# A minibinder against a GDSL-like protein

The binder covers a surface of loops and short helices on a GDSL-like protein from unclassified Pelagibacteraceae, where exposed hydrophobic side chains lie beside acidic ones. Everything said here about structure and binding comes from computation, not measurement.

Target sequence: MKRVLIFGDSNSWGYTDQDNGHRYEKRWPVLLNQELIQKGINIEILEDCLPGRTTNIDDLQDGTHLNGAKVLKSSLLSHSPIDFVLILLGTNDLKIRFQRSAENIADGIKELIQIVFETNSGTGSWHDQNKSKLIIICPPALGEKSNDPTWLNFDEWVGGLDKSKQLYYSFEKVCSHMGVDLIDASQFCQSSNIDPIHWSKPMHQKFSQNLAKILEQKIKL

Starting binder: GLDLSRLARMGLDDDDFDAEFDALSEAYTMEETIDVYLSQIESQAHLEVVNAYLSYIKKRIGPDLEDELAALKARFIEFRREFNRRHDIYF

The predicted pose of the binder on its target:
Amino acid sequence: MKRVLIFGDSNSWGYTDQDNGHRYEKRWPVLLNQELIQKGINIEILEDCLPGRTTNIDDLQDGTHLNGAKVLKSSLLSHSPIDFVLILLGTNDLKIRFQRSAENIADGIKELIQIVFETNSGTGSWHDQNKSKLIIICPPALGEKSNDPTWLNFDEWVGGLDKSKQLYYSFEKVCSHMGVDLIDASQFCQSSNIDPIHWSKPMHQKFSQNLAKILEQKIKL
Amino acid sequence: GLDLSRLARMGLDDDDFDAEFDALSEAYTMEETIDVYLSQIESQAHLEVVNAYLSYIKKRIGPDLEDELAALKARFIEFRREFNRRHDIYF
Repeated sequence: MKRVLIFGDSNSWGYTDQDNGHRYEKRWPVLLNQELIQKGINIEILEDCLPGRTTNIDDLQDGTHLNGAKVLKSSLLSHSPIDFVLILLGTNDLKIRFQRSAENIADGIKELIQIVFETNSGTGSWHDQNKSKLIIICPPALGEKSNDPTWLNFDEWVGGLDKSKQLYYSFEKVCSHMGVDLIDASQFCQSSNIDPIHWSKPMHQKFSQNLAKILEQKIKL
Repeated sequence: GLDLSRLARMGLDDDDFDAEFDALSEAYTMEETIDVYLSQIESQAHLEVVNAYLSYIKKRIGPDLEDELAALKARFIEFRREFNRRHDIYF
């Protein structure tokens, strides 16, 4: 059985543009599990996804528990053994209060990569020193409504749209340098036109279908 | 009277909401409306209606009232942040 940990934020937790904060039952981690099982892969998807989670920066407004780097090692060890870790983060780092460039956010991803490389969460016994395989998923850009002054949360996300379009370039530099697989979610996913930081229900299905194809190939290696 | 929940049950269709806000503006000041609405907020849908009201007003006021609107917007932003914090609402 392959064990895959998904470490993510609201879009992986299932906060959609329609449900007023109710968790979407057909969120992409759930669909991914179903699709891989249908392809004949014996798999268990482990979800550790938290709305508001940042890469490596404390949120002094909403709570330091949202800092992904502070909790990743605990998550890795408590869910071990893990064959693959999928990290999909970076969107919440775009909030104006963090004052982060796309390069700063990619440095946060670099820290998360280092944590995975240094943590014995891979296959085998507790006493083995195996590491989990790692895939970084770069989130899609924010929706265009994020730059509309009439949007409810505009003042929290000022400048985030432009920065979000730069994320992949910065993530690619870090992941290439560190030898880590990188997936560009924007190739088969986009943020909602209604809620520009979250995904629509159809995007959960589209994203899971495309990711299942990619992950199937990596599991067969 | 001012009833935020009734408006929240309506769609945010610009035509329907503009007519409701036109009627409110005949009967209440901006400050009166915001004072009542802030006391009535219980959900994200309520926050959306107040935000729509402030956007409606911004399109219609002259320069003499811009400072008052900015102050009311700042009150709303602070209320929204506190509301979300108290209810552990973050994205």

Binder helix 4 lies against target Thr150 and Leu152, helix 5 faces target Asp155 and Glu156, and the tail reaches target Tyr15 and His198. Each trial mutates the parent sequence, meaning the best binder so far.

## Helices 4 and 5 and the tail

Problem: If Gln44Tyr and Phe91Ile were made, would predicted binding suffer?

Solution: No, predicted binding improves, and both mutations enter the parent sequence. In helix 4, Gln44 only grazes target Asn20 and Leu152, whereas tyrosine rests against the leucine. In the tail, Ile91 keeps target Tyr15 and His198, leaves Ile197, and trades backbone hydrogen bonds with Gly52 and Asn92 for one with Lys95. Binder Arg81 gains target Gln61, while binder Tyr90 loses target Pro51 and its hydrogen bond to His65. Neither mutation can be credited separately.

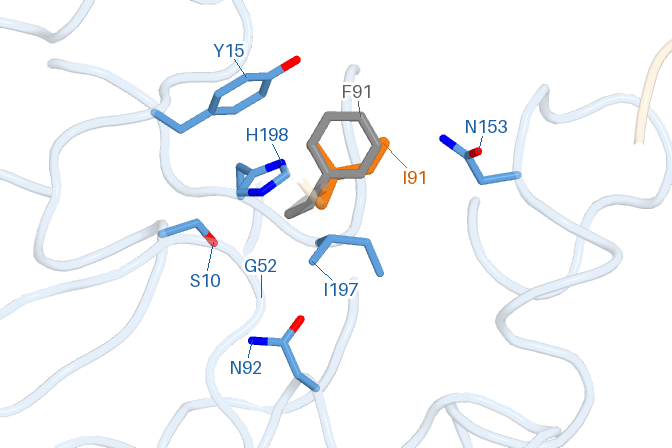
Phe91Ile near target Tyr15 and His198, with the old side chain gray, the new one orange and target residues blue. Each close-up shows one of several predicted models, with close polar atoms joined by dashes; some don't hold up in repeat predictions, and the text doesn't count them.

Problem: Should I expect Tyr44Met, Arg81Asp and Arg85Ser to leave binding intact, or change it?

Solution: Change it, much for the worse in the prediction, which finds no reliable placement. In the parent, Tyr44 touches target Leu152, while on helix 5 Arg81 pairs with target Glu156 and Arg85 hydrogen-bonds to the target's Gln61 backbone. Aspartate could repel Glu156, though the cause is not isolated.

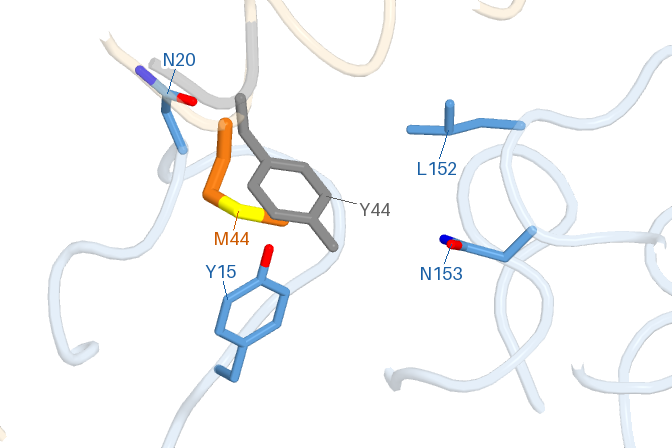
Tyr44Met overlaid on the parent's pose, near target Leu152 and Asn153.

Problem: Would the Ser55Lys, Arg85Lys variant be predicted to bind less well than the parent?

Solution: Yes, far weaker binding is predicted, with no trustworthy pose. The parent's Ser55, in helix 4, brushes target Thr150. Lysine may crowd that spot, or fail to replace Arg85's bond to target Gln61 despite keeping the charge.

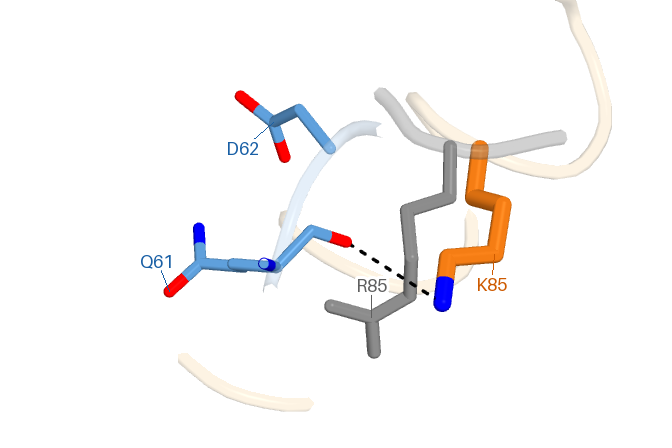
Arg85Lys beside target Gln61 and Asp62.

Problem: Would modelled binding suffer if Ser55Asn were made alone?

Solution: No, modelled binding improves, and Asn55 is carried forward. Where serine hardly reaches target Thr150, asparagine sits against it and hydrogen-bonds to its backbone. The slightly longer amide apparently spans the gap.

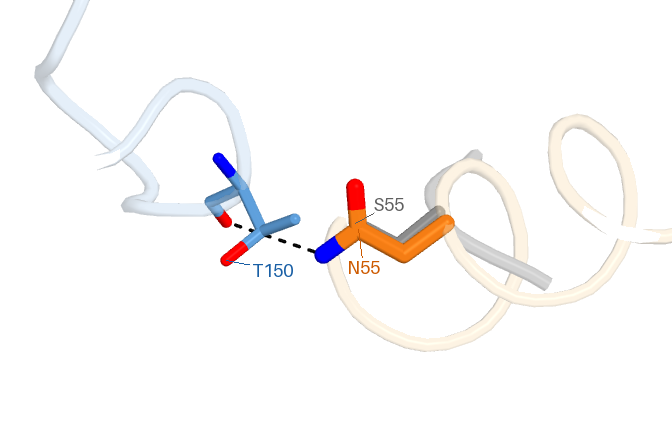
Ser55Asn beside target Thr150.

Problem: Should I expect Ala45Gly, Ile77Leu and Arg85Phe to preserve binding, or alter it?

Solution: Alter it, with a steep predicted decline and no dependable pose. In the parent, Ile77 of helix 5 leans on target Asp155, Ala45 skims target Asn20, and Arg85 skims target Gln61 and Asp62. Glycine may loosen helix 4, and phenylalanine may suit those polar neighbours poorly, but these are guesses.

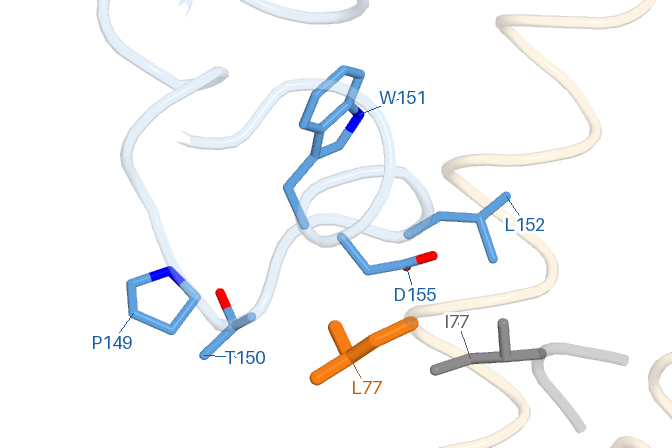
Ile77Leu overlaid on the parent's pose, near target Leu152 and Asp155.

Problem: Would the Arg81His variant be expected to bind less well than the parent?

Solution: Yes, weaker binding is expected. Arg81 touches target Gln61 and forms salt bridges with Asp155 and Glu156. Histidine, shorter and mostly neutral, scarcely reaches them, and binder Arg80 also loses its bridge to target Glu156.

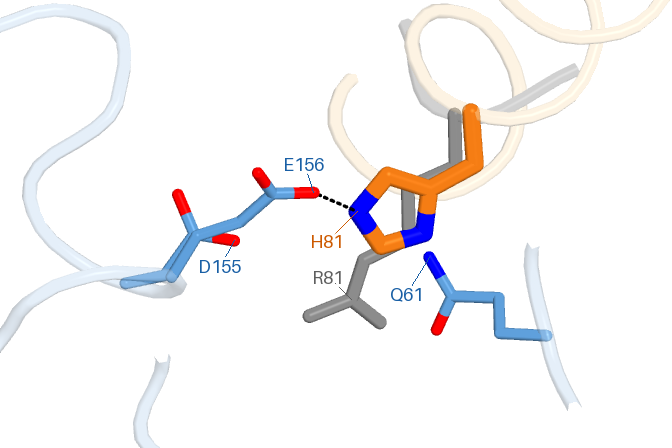
Arg81His near target Gln61, Asp155 and Glu156.

Problem: If Tyr44Ser and Asn51Val were made, would predicted binding suffer?

Solution: Yes, predicted binding suffers badly, and the placement becomes uncertain. The parent's Tyr44 and Asn51, both in helix 4, flank target Leu152 and hydrogen-bond to target Asn153 and the Thr150 backbone, respectively. Serine lacks tyrosine's reach, and valine's side chain cannot hydrogen-bond, so either may contribute.

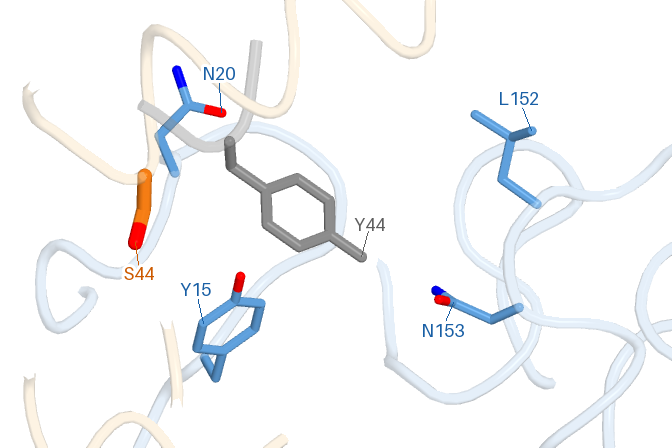
Tyr44Ser near target Leu152 and Asn153.

## Helix 1 and the contact helices

Problem: Should I expect Arg9Asp to leave binding intact, or change it?

Solution: Leave it intact, the prediction says, and the parent is retained. Neither side chain at this helix 1 position makes lasting contact with the target, which probably explains why reversing the charge matters little.

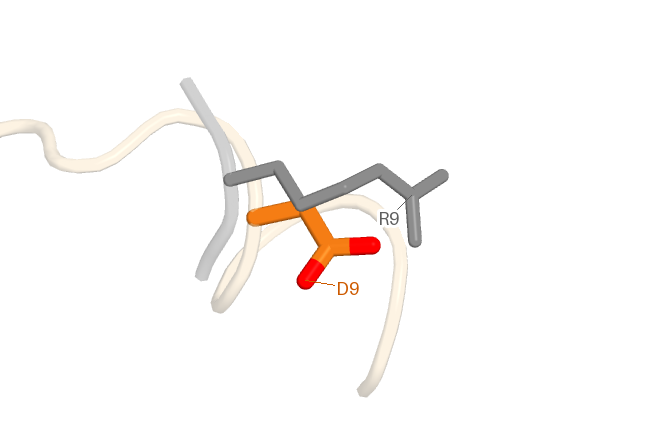
Arg9Asp, with no target residue close enough to draw.

Problem: Would the Arg81Leu variant be predicted to bind less well than the parent?

Solution: No, comparable binding is predicted, and Arg81 stays. Leucine gives up the salt bridges and target Gln61 but still lies against target Glu156, so positive charge here seems dispensable. Unlike histidine, it also spares binder Arg80's bridge to Glu156, which may explain the difference.

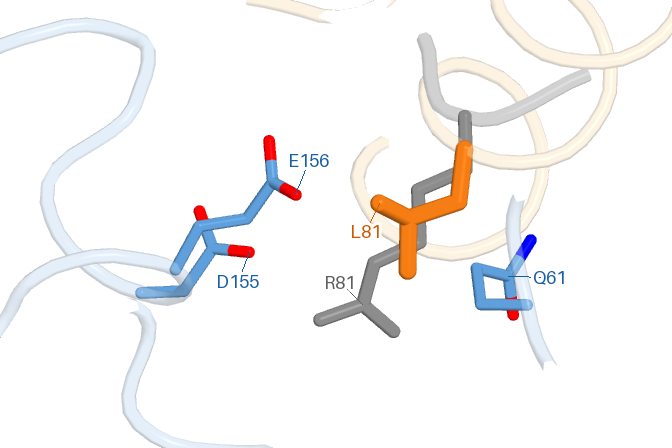
Arg81Leu near target Gln61, Asp155 and Glu156.

Problem: If Ser43Asn, Asn55Leu and Arg81Asn were made, would computed binding suffer?

Solution: Yes, computed binding falls sharply. Loop position 43 stays clear of the target. Leu55 touches target Thr150 without the hydrogen bond, while Asn81 loses both salt bridges and only grazes target Gln61. Binder Arg80 again loses its bridge to target Glu156. A new bond from binder Tyr90 to the target's Asp62 backbone apparently cannot compensate.

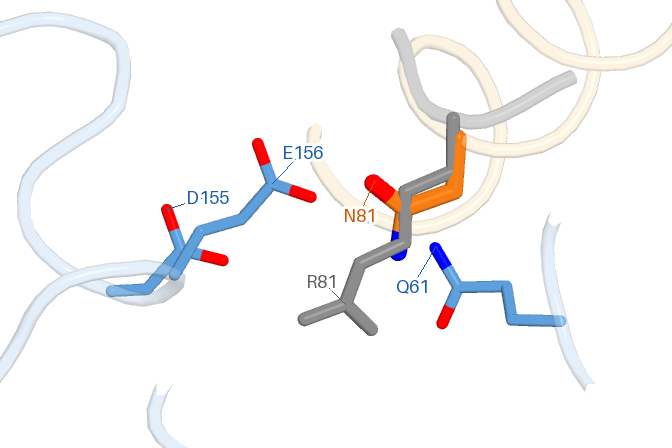
Arg81Asn near target Gln61, Asp155 and Glu156.

Problem: Should I expect Tyr44Gln and Leu69Val to preserve binding, or alter it?

Solution: Preserve it, in the model, so the parent stands. Gln44 leaves target Leu152 and Asn153 to hydrogen-bond with target Tyr15 and Asn20, and binder Ala45 gains a backbone bond to that asparagine. Position 69, in helix 5, has no persistent target contact either way. The new polar contacts plausibly offset tyrosine's loss.

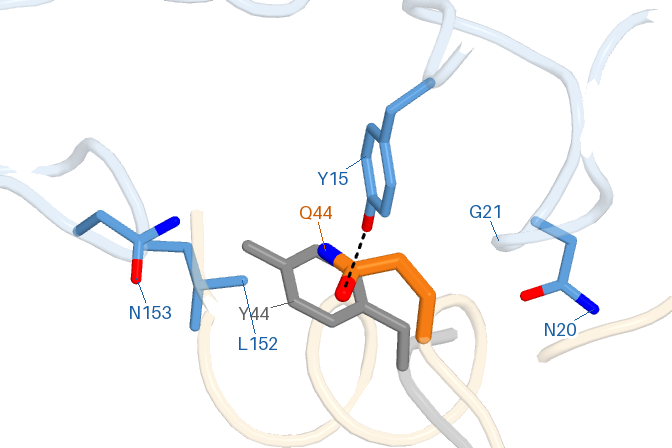
Tyr44Gln among target Tyr15, Asn20, Leu152 and Asn153.

## Around the target's Thr150–Glu156 stretch

Problem: Would the Asn51His variant be expected to bind less well than the parent?

Solution: Yes, much weaker binding is expected. Histidine keeps asparagine's contacts with target Thr150 and Leu152, adds hydrogen bonds to the Trp151 and Leu152 backbone, and touches Trp151. However, binder Leu47 and Glu48 come off target Leu152. The bulkier ring may wedge helix 4 away, costing more than its bonds repay.

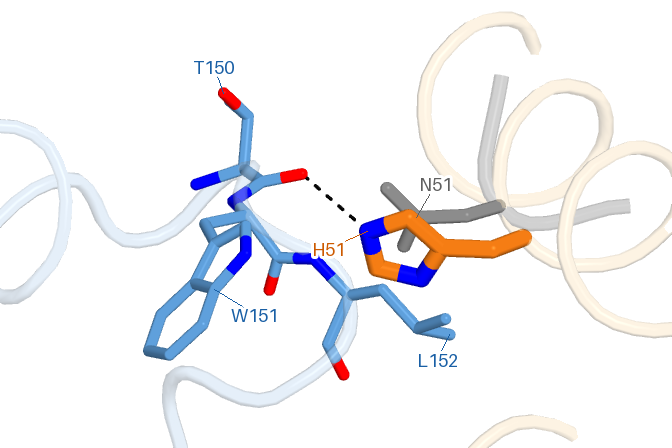
Asn51His beside target Thr150, Trp151 and Leu152.

Problem: If Asn55His and Arg85Thr were made, would predicted binding suffer?

Solution: Yes, predicted binding suffers greatly. His55 still meets target Thr150 but lacks asparagine's hydrogen bond. Thr85, like arginine, only brushes target Gln61 and Asp62. The missing bond is a plausible cause, though it hardly explains so large a drop.

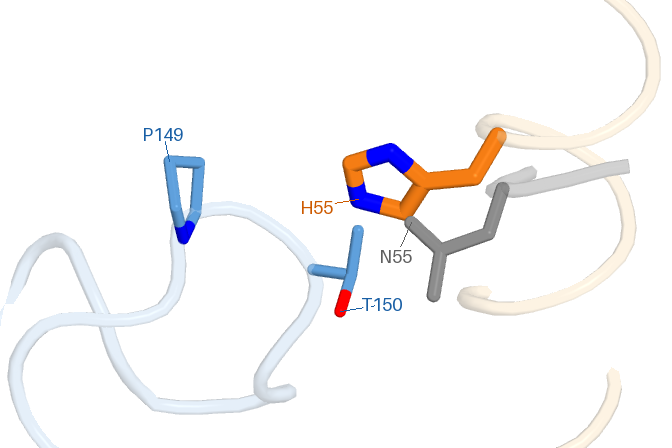
Asn55His beside target Pro149 and Thr150.

Problem: Should I expect Tyr44Gln, Glu48His and Ile89Leu to leave binding intact, or change it?

Solution: Change it, for the better in the prediction, and all three join the parent sequence. Gln44 shifts from target Leu152 and Asn153 to Asp19. His48 keeps glutamate's contact with target Leu152 and hydrogen-bonds to Asp19, which glutamate would tend to repel. In the tail, Leu89 settles against target Tyr15, where isoleucine had no stable contact. Tyr44Gln was about neutral alongside Leu69Val, so the other two may supply the gain, but neither is tested alone.

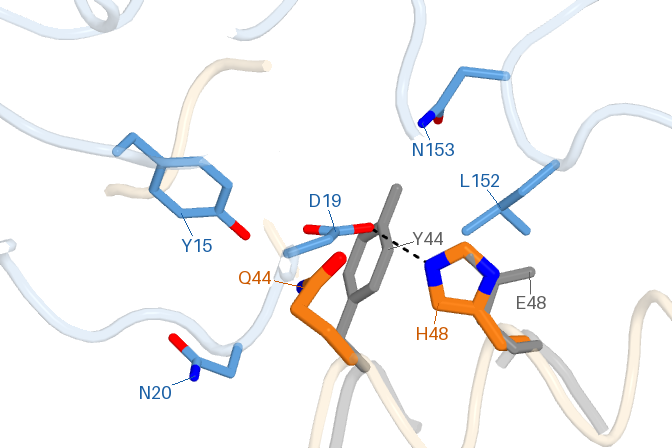
Tyr44Gln and Glu48His near target Tyr15, Asp19 and Leu152.

Problem: Would the Arg80Trp, Arg81Met, Arg85Met variant be predicted to bind less well than the parent?

Solution: Yes, far weaker binding is predicted, and no convincing pose emerges. The parent's Arg80 and Arg81 both pair with target Asp155 and Glu156. Arg80 also hydrogen-bonds to target Asn153 and the Leu152 backbone, and Arg85 to the Gln61 backbone. Stripping these positive charges probably leaves the acidic patch without partners.

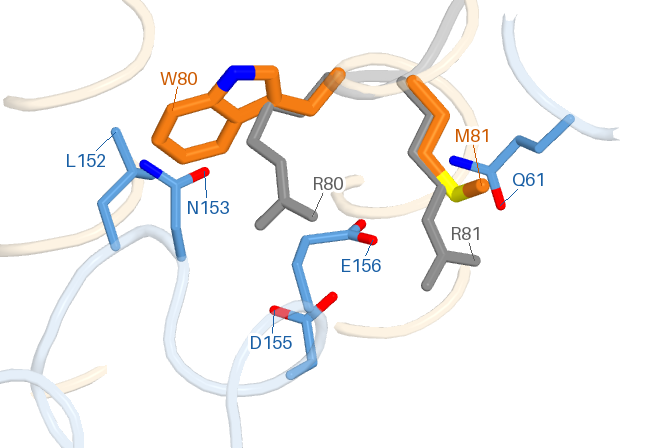
Arg80Trp and Arg81Met overlaid on the parent's pose, near target Leu152, Asp155 and Glu156.

## What the target wants

The best design overall carries Glu48His, Ser55Asn, Ile89Leu and Phe91Ile, with position 44 back at glutamine. It has a confidently modelled interface and is predicted to bind far better than the starting binder.

Final binder: GLDLSRLARMGLDDDDFDAEFDALSEAYTMEETIDVYLSQIESQAHLHVVNAYLNYIKKRIGPDLEDELAALKARFIEFRREFNRRHDLYI

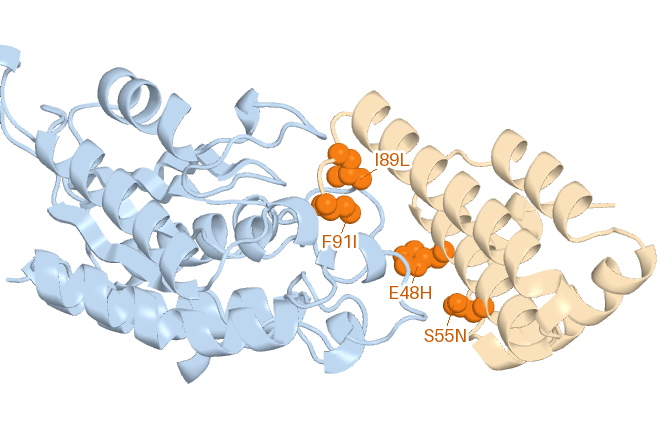
The final complex, with the target pale blue, the binder pale orange and side chains that differ from the start as orange spheres.

The predictions favor surrounding target Leu152 with binder Leu47, His48, Asn51 and Phe76, with compact amides at binder positions 51 and 55 bonding to the target's Thr150 backbone. At the acidic patch, they favor keeping binder Ile77 and Arg80, although neither is mutated alone. Position 81 accepts arginine or leucine, and position 44 glutamine or tyrosine. The best model also sets binder His48 against target Asp19 and spreads a hydrophobic tail, Leu89, Tyr90 and Ile91, across target Tyr15, Leu66 and His198.

The predictions argue against histidine at binder positions 51 and 81. More tentatively, because other mutations came along each time, they disfavor larger side chains at 55, short polar ones at 81, and replacing Arg85.